User: The target is an alpha/beta hydrolase fold-3 domain-containing protein from Pseudomonas.

Target sequence: MVGSAEGFEGVAGTLASGTSATAYVVDYRLTPEHPYPAAQQDVLTVYAALLASSEKASDIVLAGDSAGGHLIMAALIQARAMGLEMPGCVVLFSPWVDLTLTAESIHSKAGVDCFLTPSKLQACANAYLGEHVEAASFILDADLEGLPPLMIQVGESEILLDDAVRLARNAGSAGVETRLEVWPGMFHVWQAYSPVLSEGREALVAAADFINRVLARESR

Starting minibinder: MSFPKVYIFIPEGKKVVSIRYDEEEEGYILSVYEPDEDGNLVFVEELEKGFKKEDLKEVFKKYREYKK

Folding the sequences together gives this model.
Amino acid sequence: MVGSAEGFEGVAGTLASGTSATAYVVDYRLTPEHPYPAAQQDVLTVYAALLASSEKASDIVLAGDSAGGHLIMAALIQARAMGLEMPGCVVLFSPWVDLTLTAESIHSKAGVDCFLTPSKLQACANAYLGEHVEAASFILDADLEGLPPLMIQVGESEILLDDAVRLARNAGSAGVETRLEVWPGMFHVWQAYSPVLSEGREALVAAADFINRVLARESR
Amino acid sequence: MSFPKVYIFIPEGKKVVSIRYDEEEEGYILSVYEPDEDGNLVFVEELEKGFKKEDLKEVFKKYREYKK
Repeated sequence: MVGSAEGFEGVAGTLASGTSATAYVVDYRLTPEHPYPAAQQDVLTVYAALLASSEKASDIVLAGDSAGGHLIMAALIQARAMGLEMPGCVVLFSPWVDLTLTAESIHSKAGVDCFLTPSKLQACANAYLGEHVEAASFILDADLEGLPPLMIQVGESEILLDDAVRLARNAGSAGVETRLEVWPGMFHVWQAYSPVLSEGREALVAAADFINRVLARESR
Repeated sequence: MSFPKVYIFIPEGKKVVSIRYDEEEEGYILSVYEPDEDGNLVFVEELEKGFKKEDLKEVFKKYREYKK
């Protein structure tokens, strides 16, 4: 995807500007050199370090796309188990949270998803999980009670649609403040195209508005 | 195609801080970028390099105190 690198960097900058915040981009360890759970542990490590540096936990926001959504959710579930304070909110763009690839949309949207295929995701999941296939459903099997307010944006034309919908349902059932936005006709992480796509800019404005609204409540 | 991203946002500023491992330094590098009006990231400065993962807390404290 030729222009995506610059577009993805623009997501961090746009949100940083829209929320008057500094974005810390986490360079987590990658497969195949560092399979599960290295990447999610790196996210947790950076979060714990930022938390410990005298930041008010309710002022911290985590955001991520695709597999980064899995990493964030896994890191926060572990942080909660460790007794660490939760951040103010989480924003996920087209999250991939079910590495079993058994959701209906994996098949029903395969013909319209122009970025992801089931076979490519299966290869990624195999490389990440290795022998730890039981971790494939960890996020959707987890108790989400006590996690921070969560915003999820997903495109209607992507195979990860049901991952986002099921995550939102589970979070809502656990009492987590949850906002799900399904954007008709949008594709995997369309927000990265915000420099040239109005729907990308509009989605990032909505995300910044969610962040600003939640954080304003917590500052009282 | 780039790989999936994870960001952590902290008030204040309107900057982007990259934390990446560098094999030649055998450690992490902390670099600062600022978004221009089109959203493109413009390199500003390298704040720290060659530090280990366990030093992140102290490095982050240094960065925020320096910018005060």

All structures and effects on binding here are computational predictions, not measurements.

What does F9->K/G13->D/P35->V do to the binder?

Model: Predicted affinity is lower, so the starting design remains the current lead. Binder F9, on the first strand, rests against target L15, A16, A21, A23 and V61. K9 keeps A21 and V61 but trades the others for T19 and L215. Binder D13 loses the backbone hydrogen bond that glycine makes to target A21, while V35 touches target G13 as proline does. A charge in a nonpolar patch and a loosened loop are both plausible causes.

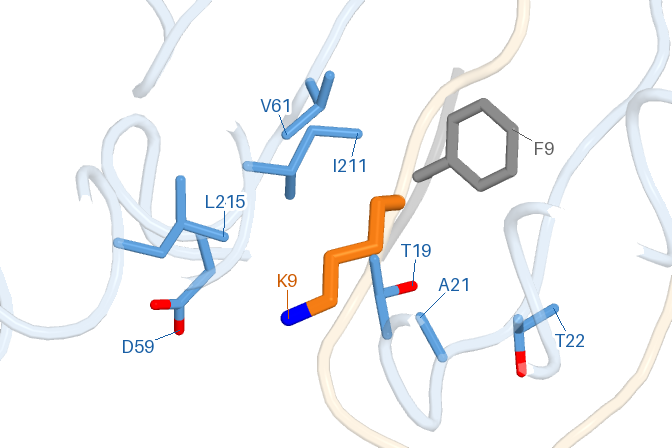
F9->K near target T19, A21, V61 and L215, with the old side chain gray, the new one orange and target residues blue. In every panel, a dashed line is a polar contact in that particular model; a bond that most other predictions lack is treated as absent in the text.

User: What about G39->D?

Model: The modelled interface is essentially unchanged, and the replacement is not kept. Binder G39 only grazes target E9 and G10, and D39 just brushes T14 and S17, which suggests a peripheral position.

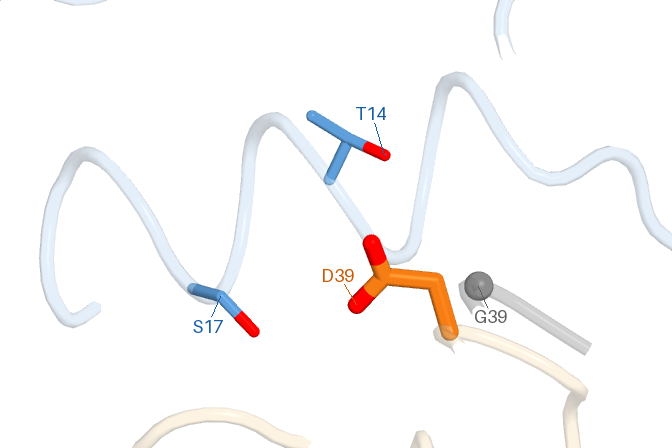
G39->D beside target T14 and S17.

User: How does V6->L/I8->N/I10->D fare?

Model: Predicted affinity is far lower. In the current lead, these first-strand residues hydrogen-bond to the backbone of target V26, Y24 and T22, and their side chains sit among target V43, V46, L50, I60 and L62. The mutant cannot be placed reliably, so its contacts are unknown. Asparagine and aspartate probably suit this hydrophobic surface poorly, though no single replacement can be blamed.

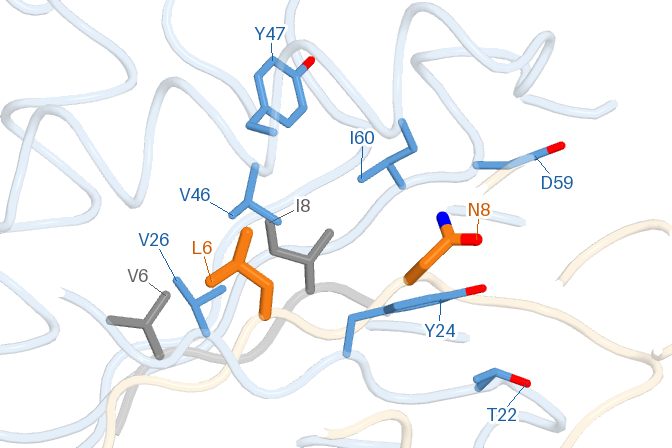
V6->L and I8->N laid onto the earlier design's pose, near target Y24, V26, V46 and Y47.

User: And K5->L/E12->N/K53->L?

Model: The modelled interface improves, and this mutant becomes the current lead. Binder K53 lies near the like-charged target R29, whereas L53 keeps the contact with target T45 and adds D42. Binder L5 touches target D27, without the backbone bonds K5 makes to D65. N12 shifts its backbone pairing from target T22 to S20, and binder Y21 gains a backbone bond to target D27. Relief of charge repulsion may help, but the three effects are not separated.

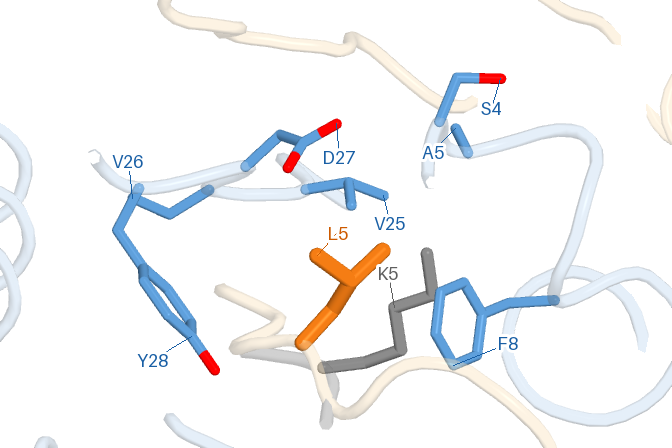
K5->L among target F8, V25, D27 and Y28.

User: What happens with V17->Y?

Model: Predicted affinity is higher, so Y17 joins the current lead. On the binder's second strand, both valine and tyrosine pair with the backbone of target A23 and V25 and lie against Y24. Tyrosine also reaches target T22, and binder P11 picks up target L215. The larger ring probably covers more of the target strand while preserving the pairing.

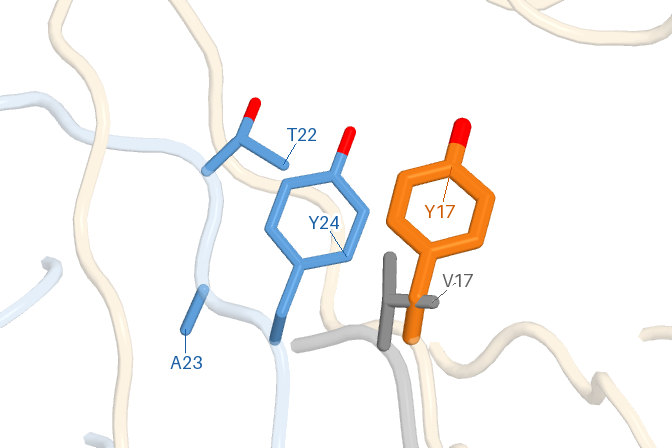
V17->Y alongside target T22, A23 and Y24.

User: What does Y7->E/K61->S do?

Model: The modelled interface deteriorates sharply. Binder E7 retains tyrosine's backbone bond to target A63 and its contact with A12, but loses V25, and binder L5 leaves target D27. Neither lysine nor serine at binder position 61 holds a consistent contact. The likelier cause is therefore the exchange of an aromatic ring for a carboxylate in nonpolar surroundings, although it is not tested alone.

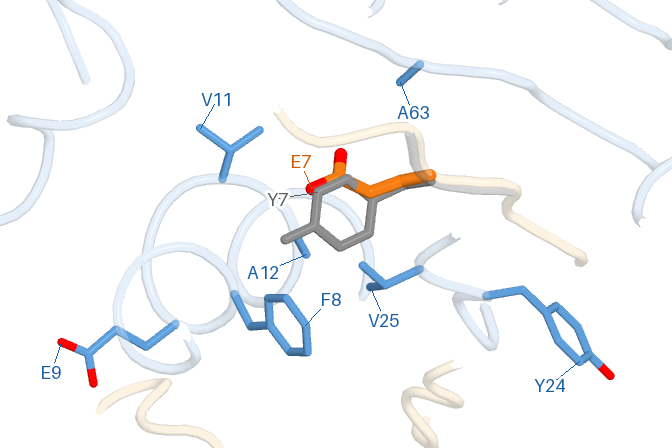
Y7->E near target V11, A12, V25 and A63.

User: How about I8->E/K14->Y/L53->G?

Model: This mutant has much lower predicted affinity. The binder shifts, with E8 pairing to target T22 where I8 pairs to Y24. It keeps target L50 and hydrogen-bonds to S54, but gives up V26, V46 and L62. Binder G53 loses leucine's contacts with target D42 and T45. Y14 settles against target A16, S17 and A21, where lysine makes little contact, yet this apparently cannot offset the lost packing and altered strand register.

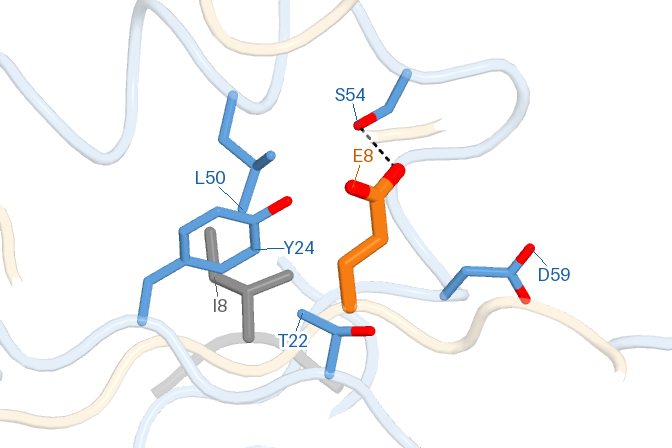
I8->E with the old binder laid onto the new pose, near target T22, Y24, L50 and S54.

User: What is the result of G13->P/K14->R?

Model: The modelled interface deteriorates greatly. Binder G13 makes backbone bonds to target S20 and A21, while P13 bonds to T22 instead. R14 touches and hydrogen-bonds to target S20, where K14 only skims A21 and T22. Proline lacks an amide hydrogen and restricts the backbone, so it may distort this loop, but this mutant cannot separate its effect from arginine's.

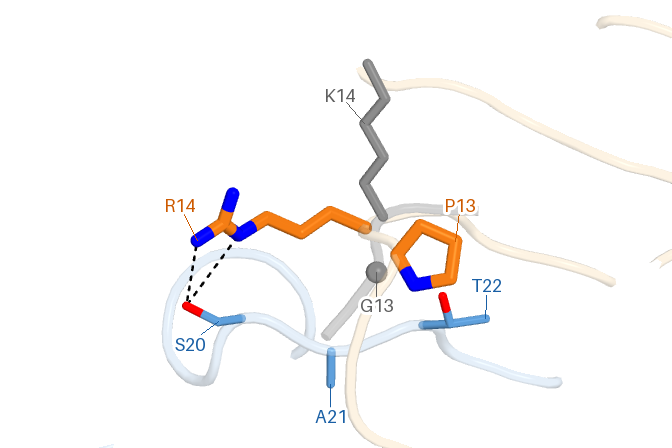
G13->P and K14->R beside target S20, A21 and T22.

User: And F9->L/I10->V?

Model: Predicted affinity is higher, and both replacements enter the current lead. Binder L9 keeps target A23 and V61 but drops phenylalanine's contacts with L15, A16, A21 and A63. V10 keeps target Y24 and L50 and drops E55 and I60. Both retain their backbone pairing, while binder I8 gains target Y47 and N12 gains a bond to target T22. Smaller hydrophobic side chains may let the strand seat more comfortably, though the contacts alone do not explain the gain.

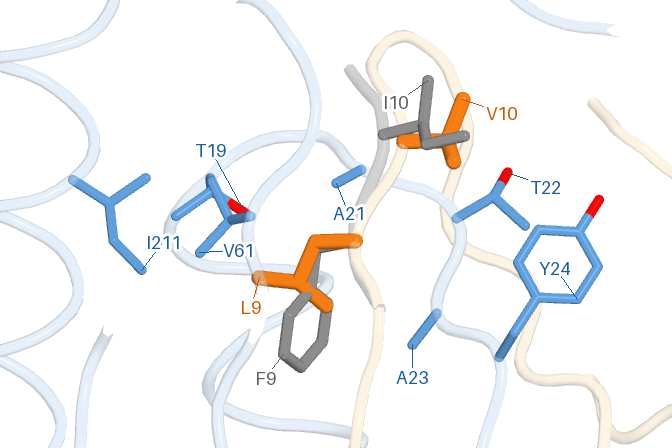
F9->L and I10->V near target T22, A23, Y24 and V61.

User: What comes of K14->T/G39->D?

Model: Predicted affinity is lower than for the current lead. Binder position 14 only brushes the target with either residue, and position 39 has no lasting contact before or after. Elsewhere, binder Y21, E23 and Y28 lose contacts with target D27, E33 and R29, respectively. The local contacts do not show why.

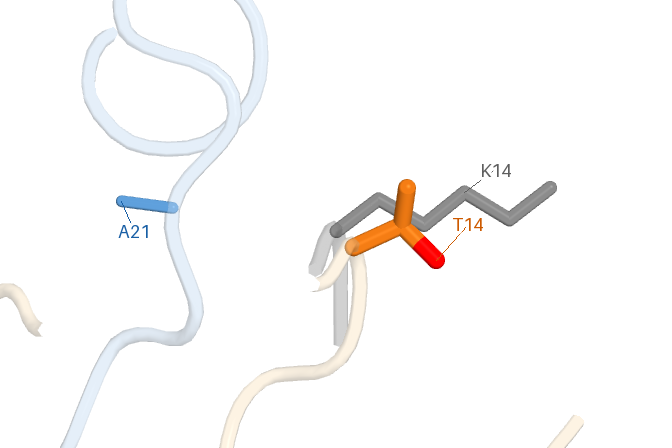
K14->T next to target A21.

User: How does G13->P/Y17->V compare?

Model: The modelled interface deteriorates markedly. Binder P13 exchanges glycine's backbone bond to target A21 for bonds to T22, and binder N12 loses its own bond to T22. V17 keeps the strand pairing and the contact with target Y24, but no longer reaches T22. This undoes an earlier predicted gain, so both replacements may contribute.

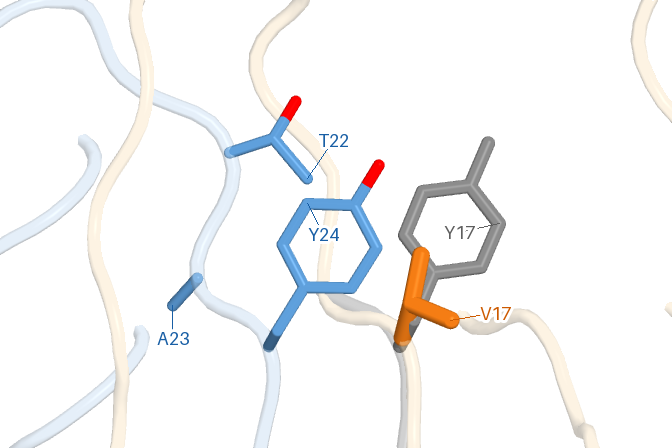
Y17->V alongside target T22, A23 and Y24.

User: What about G13->P alone?

Model: Predicted affinity is far lower, so proline is enough to cause a large loss. Again the binder's backbone bond to target A21 gives way to bonds with T22, and binder N12 loses T22. The loop between the first two strands probably depends on glycine's flexibility. That also fits the earlier mutant containing D13, which loses the same A21 bond.

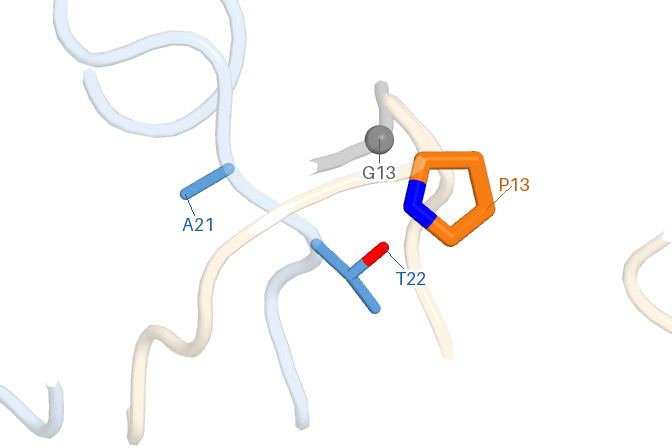
G13->P beside target A21 and T22.

User: What happens with I8->Y/V16->Y/F60->W?

Model: The modelled interface deteriorates severely. Binder Y8 keeps isoleucine's neighbors, adds target Y24 and hydrogen-bonds to the backbone of V43. Y16 trades target A12 for G13 and A16, and W60 touches the same residues as phenylalanine. However, binder V6 loses its packing against target V26, and binder N12 and G13 lose bonds to target T22 and A21. The added bulk may push neighboring segments out of place, with no one replacement identifiable as the cause.

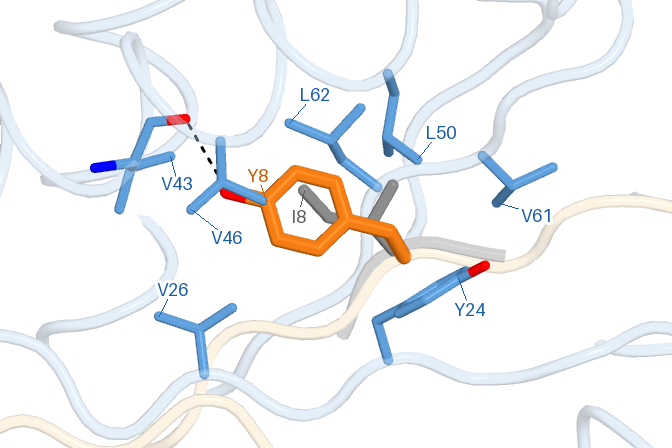
I8->Y among target Y24, V26, V43, V46, L50 and L62.

User: And L9->R?

Model: Predicted affinity is much lower. Binder R9 keeps leucine's packing and backbone bond with target V61, swaps A23 for A21, and adds hydrogen bonds to T19 and D59. Meanwhile, binder Y7 loses target V11 and Y21 loses its bond to target D27. The new bonds probably fail to repay the cost of placing a charge in a nonpolar site, consistent with the mutant containing K9.

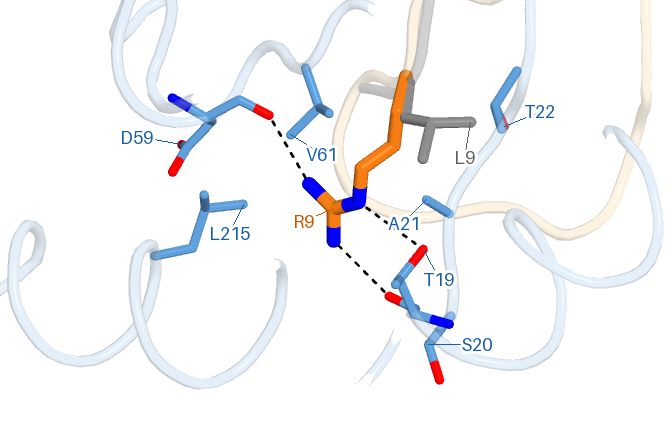
L9->R near target T19, A21, D59 and V61.

User: What does Y28->Q do on the binder?

Model: The modelled interface deteriorates. Binder Y28, on the third strand, both lies against and hydrogen-bonds to target R29 and D42, whereas Q28 makes no stable contact. Binder Y21 also loses target D27 and H34. Glutamine can form hydrogen bonds too, so the ring's reach and rigidity seem to matter.

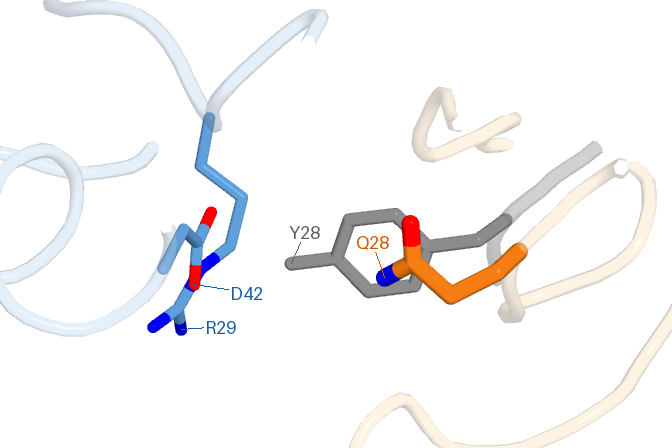
Y28->Q beside target R29 and D42.

User: Which design is best overall, and what does this target want from a binder?

Model: The best carries K5->L/F9->L/I10->V/E12->N/V17->Y/K53->L. Its predicted affinity is far higher than the starting design's, and its interface is modelled with confidence.

Final sequence: MSFPLVYILVPNGKKVYSIRYDEEEEGYILSVYEPDEDGNLVFVEELEKGFKLEDLKEVFKKYREYKK

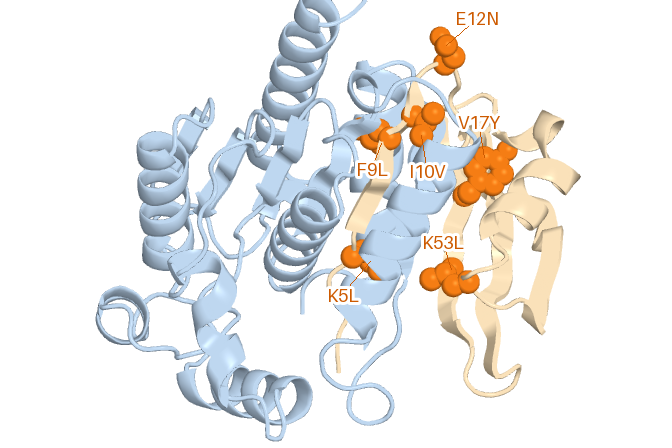
The whole final complex, with the target pale blue, the binder pale orange and side chains that differ from the start as orange spheres.

The predictions favor a binder built around backbone pairing. Its first strand, around positions 6 to 10, pairs with target T22, Y24 and V26 on one side and V61 and A63 on the other. Its second pairs with target A23, V25 and D27.

Along the binder's first strand, they favor moderately sized hydrophobic residues, V6, I8, L9 and V10, with aromatic Y7. Beyond it, they favor glycine at 13, tyrosine at 17 over target T22 and Y24, and tyrosine at 28 against target R29 and D42. Binder L53, L56 and F60 cover the target helix from D42 to L50, although L53, like L5 and N12, is supported only as part of a group.

The predictions argue against proline at binder position 13, arginine at 9 and glutamine at 28. From combined replacements, they also argue against other charges along the first strand and against enlarging 8, 16 and 60 together. Extra contacts do not ensure higher predicted affinity when backbone pairing is lost elsewhere.